# Tuning a nanobody against the putative protease YdeA

The target is YdeA, a putative protease from Clostridium; the sequence used here may be one domain of it.

Target sequence: MKKEILVFIFDGYADWESAYICSELNGAETDYIVKTISIDKEPKVSMGGFRIIPDYSVIDHPKNFEMLLLIGGYAWSEQKNNAIKPVVEHAVQNHIHSSSNL

Starting nanobody: QVQLVESGGGLAQAGGSLRLSCAASGRFSDHYIMAWFRQPPGKEREFVAAGIFILGITYYADSVKGRFTISRDNAKNTVYLQMNSLKPEDTAVYYCAASPVVPLSSEAAYGYWGQGTQVTVSS

Backbone model:
């Protein structure tokens, strides 16, 4: 069963920052699958003009994911993107606790 | 492309303070997680503190909570570790690290590392 890597996308996200790592992680030869998450389920338009429908929103994100990738882009100054904060906090809580037990 | 250089290490007395700096150069992004790790003599490297400053999120190892503060100066592209109430067990080489990936506390998640700065706390 493949482990999910979440990529936070938003209008104006930098395609190039995610492109290489996503291509390396998302493949038949890896233990990973890449999924996208955003503040809602509405399509997001990258800096390169690609229109992406998120797999998850911040409301329906999976409880179990291996990594959360934060990428650059023009819209980080927009206050609505702060809605990703609870997902980040969830990930940090789970991993900090797990690292303490290792 | 990203280079991290620590400074501010040195000798301190127990109960004293030091401030470490981590200067980032190259294409450093505001959304990166910035962290401090330390390696005490004869021990494995351990997590100290991390910040996701664009979101106002900071995290600390239990051993340093309330004594250490991680912060960032965006104008200088520099991350700080303010270390107060120092103890001899804080003696270590301190490393700055950066990554766009959560989790924060696992050193394996960090792709960029500084060379380290020595902190020695005498009793």
């Amino acid at each position: 069963m493949k482990k999910e890597i979440l990529v936070f996308i938003f209008d104006g996200y930098a395609d190039w920052e995610s492109a290489y790592i996503c291509s390396e992680l998302n493949g038949a030869e890896t233990d990973y699958i890449v999924k996208t998450i955003s503040i809602d389920k509405e399509p997001k338009v990258s800096m390169g003009g690609f229109r992406i429908i998120p797999d998850y929103s911040v409301i329906d994100h999976p409880k179990n994911f291996e990594m959360l990738l934060l990428i650059g882009g023009y819209a980080w100054s927009e206050q609505k993107n702060n809605a990703i904060k609870p997902v980040v906090e969830h990930a940090v809580q789970n991993h900090i606790h797990s690292s303490s037990n290792l | 492309q990203v280079q991290l250089v620590e400074s501010g290490g040195g000798l301190a007395q127990a109960g004293g303070s030091l401030r470490l700096s981590c200067a980032a150069s190259g294409r450093f992004s505001d959304h990166y997680i910035m962290a401090w790790f330390r390696q005490p003599p004869g021990k494995e490297r351990e997590f100290v503190a991390a910040g996701i400053f664009i979101l106002g999120i900071t995290y600390y190892a239990d051993s340093v909570k309330g004594r250490f503060t991680i912060s960032r100066d965006n104008a200088k592209n520099t991350v700080y570790l303010q270390m107060n109430s120092l103890k001899p067990e804080d003696t270590a080489v301190y490393y700055c690290a950066a990554s766009p990936v959560v989790p924060l506390s696992s050193e394996a998640a960090y792709g960029y590392w500084g060379q380290g700065t020595q902190v020695t706390v005498s009793s």

The site on YdeA combines a hydrophobic strand (M67 to L69), the loop that follows it, and helical residues including E17, W76, K85, V88 and V92. The nanobody's CDR3 loop forms backbone hydrogen bonds with target L68 and L70, CDR2 lies against the helical surface, and H31 in CDR1 hydrogen-bonds to target E17.

All structures and binding effects here come from computation, not measurement. Each step is compared with the working design, the best so far. Residues belong to the nanobody unless marked as the target's.

## Step 1: L55I/Y59L/V102A

L55I/Y59L/V102A gives a predicted loss, so the starting design stays. Originally, L55 contacts target W76, I84 and V88, Y59 meets target V92 and I96, and V102 rests on target L68, A91 and V92. The variant cannot be placed reliably, so its contacts are unknown and no single substitution can be blamed.

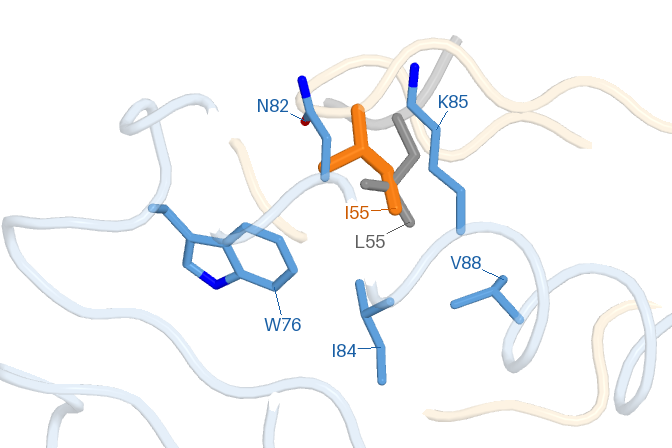
L55I beside target W76, I84, K85 and V88, with the old side chain gray, the new one orange and target residues blue. In every panel, a dashed line is a polar contact in that particular model; some don't hold up in repeat predictions, and the text doesn't count them.

## Step 2: L55G

With L55G, the result is a predicted loss, and leucine is retained. Glycine removes the side chain that lies against target W76, I84 and V88. Lost hydrophobic packing is a plausible cause, though the variant's modelled position is too uncertain to confirm it.

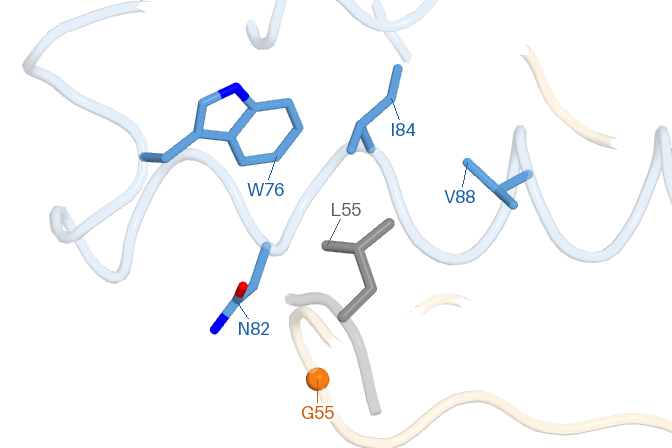
L55G, laid onto the earlier design's pose, near target W76, I84 and V88.

## Step 3: P100I

P100I in CDR3 brings a predicted gain and enters the working design. The backbone hydrogen bond to target L70 survives, but packing against target L69 disappears, and H31 loses its contacts with target L70. These changes do not explain the gain.

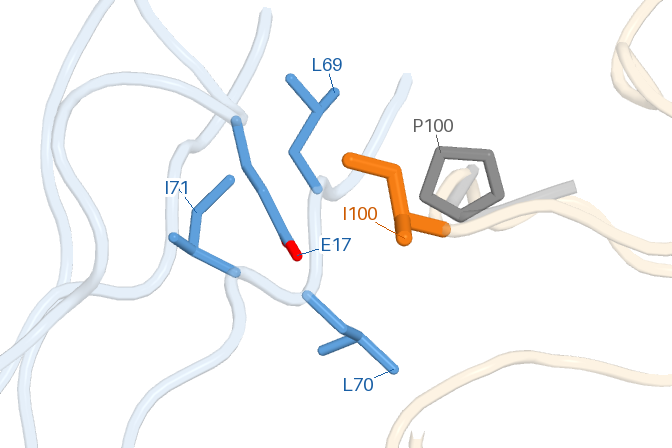
P100I near target E17, L69, L70 and I71.

## Step 4: I57L

I57L in CDR2 yields a predicted gain and is kept. Both side chains contact target K85, V88 and E89, while nearby L55 trades packing against target K85 and V88 for target N82. Leucine branches farther from the backbone, a shape that may fit this helix better.

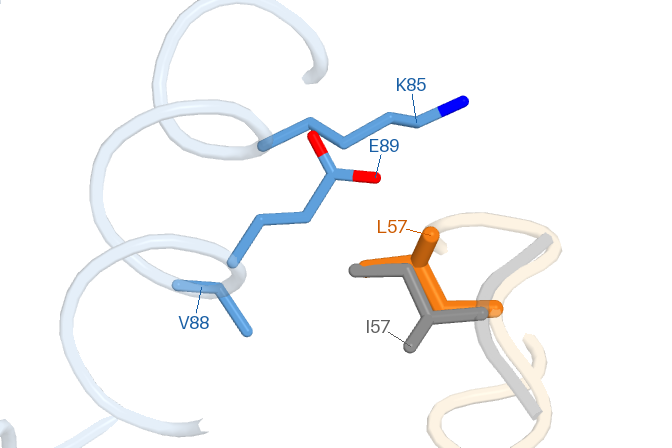
I57L beside target K85, V88 and E89.

## Step 5: H31M

H31M causes a large predicted loss and is dropped. Histidine hydrogen-bonds to target E17 and the backbone of target G72. Methionine lies against target L70, I71 and W76 but makes neither bond, suggesting that hydrophobic contact cannot replace these polar interactions.

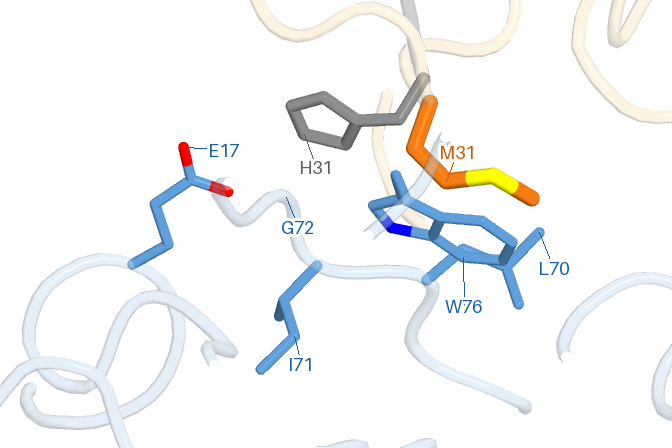
H31M among target E17, L70, I71, G72 and W76.

## Step 6: L57F

L57F leads to a predicted loss, so L57 stays. The ring keeps contact with target V88 and E89 but exchanges target K85 for V92. This position seems to suit leucine better than either isoleucine or a bulkier aromatic group.

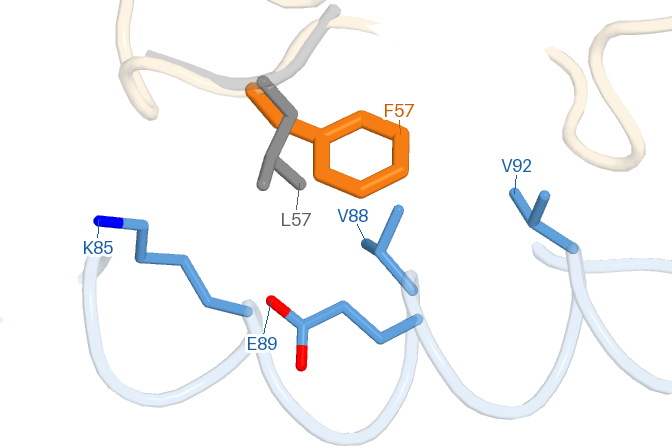
L57F near target K85, V88, E89 and V92.

## Step 7: S99A/I100T/V101I

For S99A/I100T/V101I in CDR3, the predicted loss is large, and none is kept. Position 99 has no stable target contact in either form, T100 preserves the backbone bond to target L70, and residue 101 moves from target M67 to L69. Polar threonine may suit this hydrophobic stretch poorly, but its effect is not isolated.

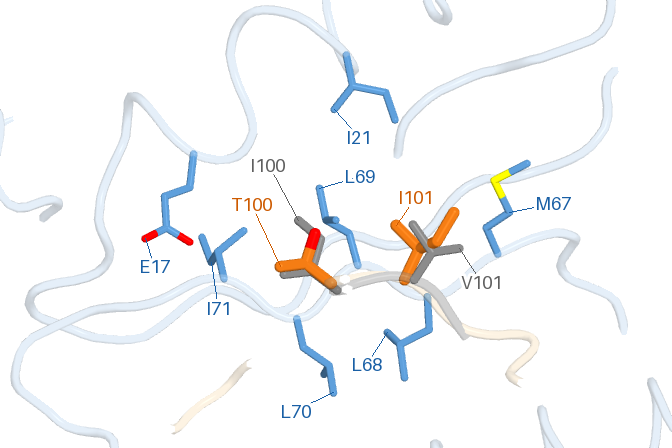
I100T/V101I near target E17, I21 and M67 to I71.

## Step 8: S29F/Y32L/P103Q/S106R

S29F/Y32L/P103Q/S106R produces a predicted gain, and all four carry forward. In CDR3, R106 gains contact with target H97, while Q103 gives up proline's packing against target H95 and only grazes target I96 to S98.

In CDR1, position 29 still has no lasting contact and position 32 still just brushes target E17. Their neighbours change more: R27 gains a hydrogen bond to target Y74, and F28 gains contact with target A14 and W16. The benefit may therefore be partly indirect.

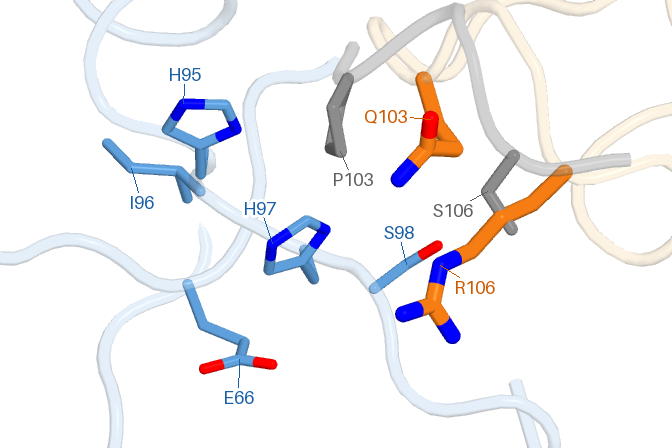
P103Q/S106R near target E66 and H95 to S98.

## Step 9: I52V/I54D/V102L

I52V/I54D/V102L is set aside after a large predicted loss. Residue 52 remains marginal to the interface, D54 adds a hydrogen bond to target W76, and L102 keeps its backbone bond while trading target L70 for V88 and V92. Elsewhere, F28, H31 and L55 lose some packing, which may outweigh the new contacts.

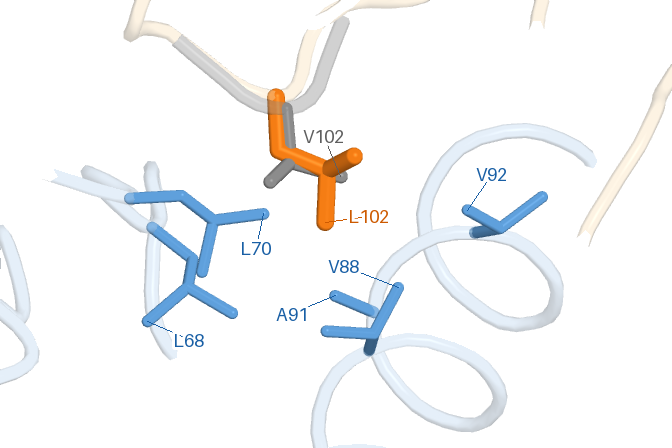
V102L among target L68, L70, V88, A91 and V92.

## Step 10: I54D

On its own, I54D gives a predicted loss, so isoleucine remains. Both residues lie against target W76, this time without the hydrogen bond. Holding a charged carboxylate against a largely nonpolar ring probably costs favorable interactions with water.

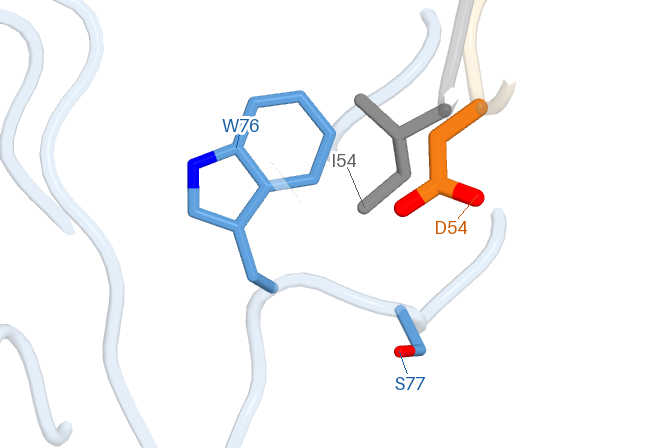
I54D beside target W76 and S77.

## Step 11: F28T/H31V/I54P

F28T/H31V/I54P results in a large predicted loss and is discarded. In the working design, F28 touches target A14, W16, M47 and G72 to Y74, and H31 bonds to target E17 and G72. Neither smaller replacement holds a stable contact, and the nanobody shifts, although P54 still meets target W76. Losing the CDR1 contacts is a likely cause.

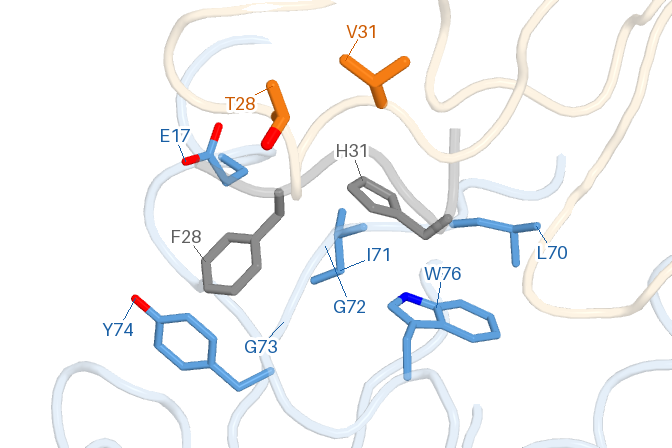
F28T/H31V near target E17, L70 to Y74 and W76.

## Step 12: F28T/H31V/V101I/A108G

F28T/H31V/V101I/A108G shows a large predicted loss, leaving the working design unchanged. Positions 28 and 31 again disengage and the nanobody moves. I101 adds target I21 to its contacts with target M67 and L69, and position 108 stays out of the interface. Sharing F28T/H31V with step 11 points toward that pair, without isolating it.

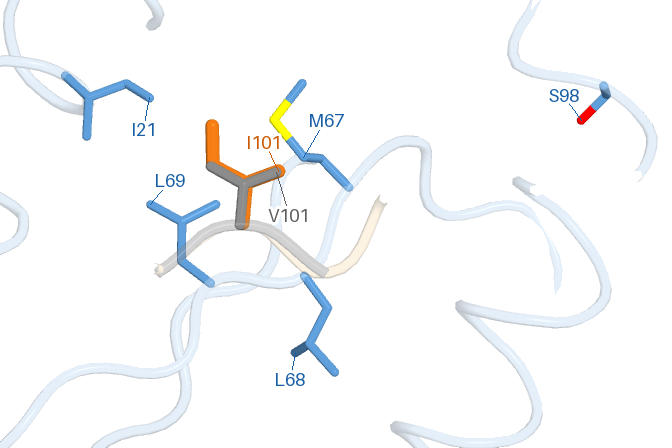
V101I near target I21, M67, L68 and L69.

## Step 13: R27F/I54F/R106N

R27F/I54F/R106N comes out as a predicted loss and is not kept. F27 replaces a hydrogen bond to target Y74 with packing against target W16, and N106 loses arginine's contact with target H97. F54 extends beyond target W76 to S77 and N82, showing that broader contact at one position need not improve the whole.

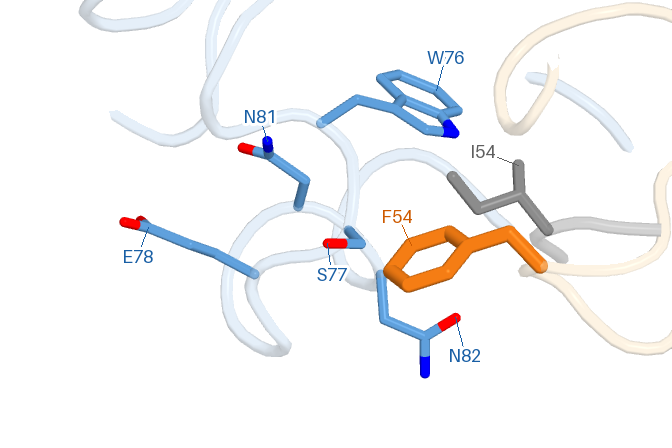
I54F near target W76, S77 and N82.

## Step 14: D30L

D30L leaves predicted binding about the same, and the working design keeps D30. Neither side chain engages the target consistently, which fits the neutral result.

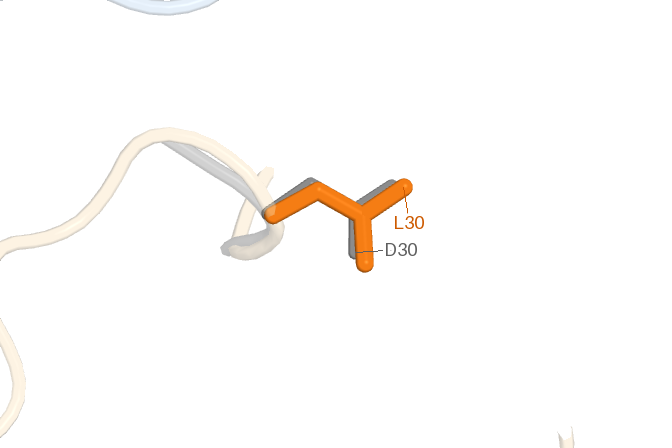
D30L, with no target residue close enough to draw.

## Step 15: F28L/L57E/V102I

F28L/L57E/V102I incurs a large predicted loss and is rejected. Of phenylalanine's partners, L28 retains only target W16 and G73. E57 brings a negative charge close to target E89, and L55 loses its backbone hydrogen bond to target K85. I102 adds contact with target V88 and A91. Reduced CDR1 packing and charge repulsion could both contribute.

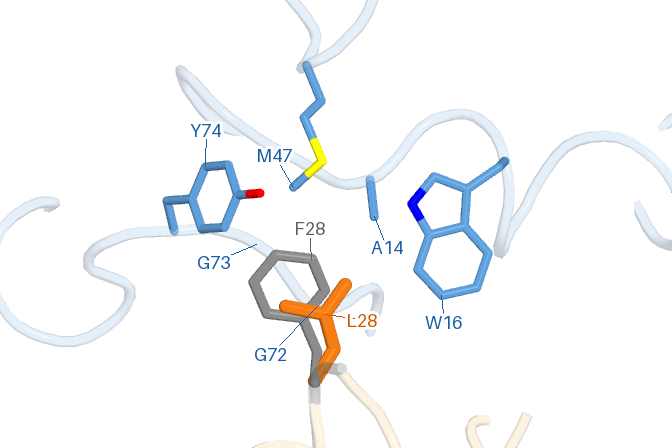
F28L among target A14, W16, M47 and G72 to Y74.

## Step 16: D30L/V101I/L104V

D30L/V101I/L104V delivers a predicted gain and joins the working design. L30 now rests against target W76 and S77, I101 reaches target I21 as well as M67 and L69, and V104 maintains contact with target V92. Added hydrophobic packing may help. However, D30L alone is neutral and V101I also appears in losing combinations, so the credit belongs to the set.

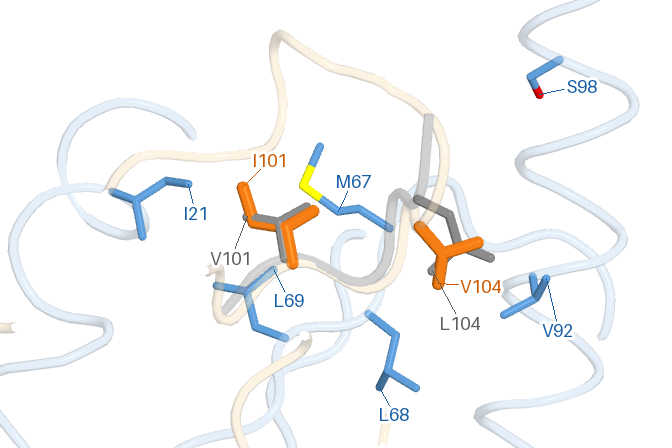
V101I/L104V near target I21, M67, L69 and V92.

## Step 17: R27F/I100V/V102I

R27F/I100V/V102I returns a predicted loss and is not adopted. All three positions keep their partners, and V100 adds target E17. Elsewhere, some contacts form while others vanish, including L30 with target W76 and I101 with target I21. This mixed picture offers no clear explanation.

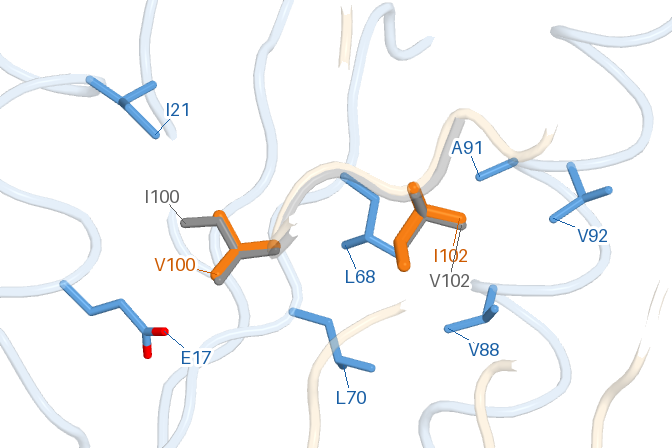
I100V/V102I near target E17, L68, L70 and V88.

## The resulting design

The best design is that of step 16, a large predicted gain over the start, with a confidently modelled interface. It carries S29F/D30L/Y32L/I57L/P100I/V101I/P103Q/L104V/S106R.

Final sequence: QVQLVESGGGLAQAGGSLRLSCAASGRFFLHLIMAWFRQPPGKEREFVAAGIFILGLTYYADSVKGRFTISRDNAKNTVYLQMNSLKPEDTAVYYCAASIIVQVSREAAYGYWGQGTQVTVSS

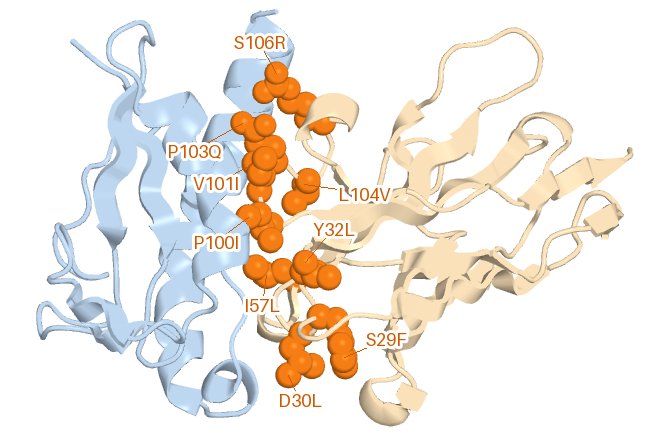
The final complex, with the target pale blue, the nanobody pale orange and side chains that differ from the start as orange spheres.

## What YdeA wants from a binder

In CDR1, the predictions favor histidine at 31, bonding to target E17 and G72, and an aromatic F28 spanning the patch around target W16 and Y74. The evidence for F28 comes only from combined substitutions.

In CDR2, they favor aliphatic side chains: I54 against target W76, with L55 and L57 along the helix bearing target K85 and V88. In CDR3, they favor hydrophobic I100, I101 and V102 along target M67 to L70. The backbone hydrogen bonds there persist in several losing variants, so they appear insufficient on their own.

The predictions argue against removing H31's hydrogen bonds, stripping the side chain from 55, or placing aspartate at 54 or phenylalanine at 57. Less directly, they disfavor shrinking F28 and putting an acidic residue beside target E89.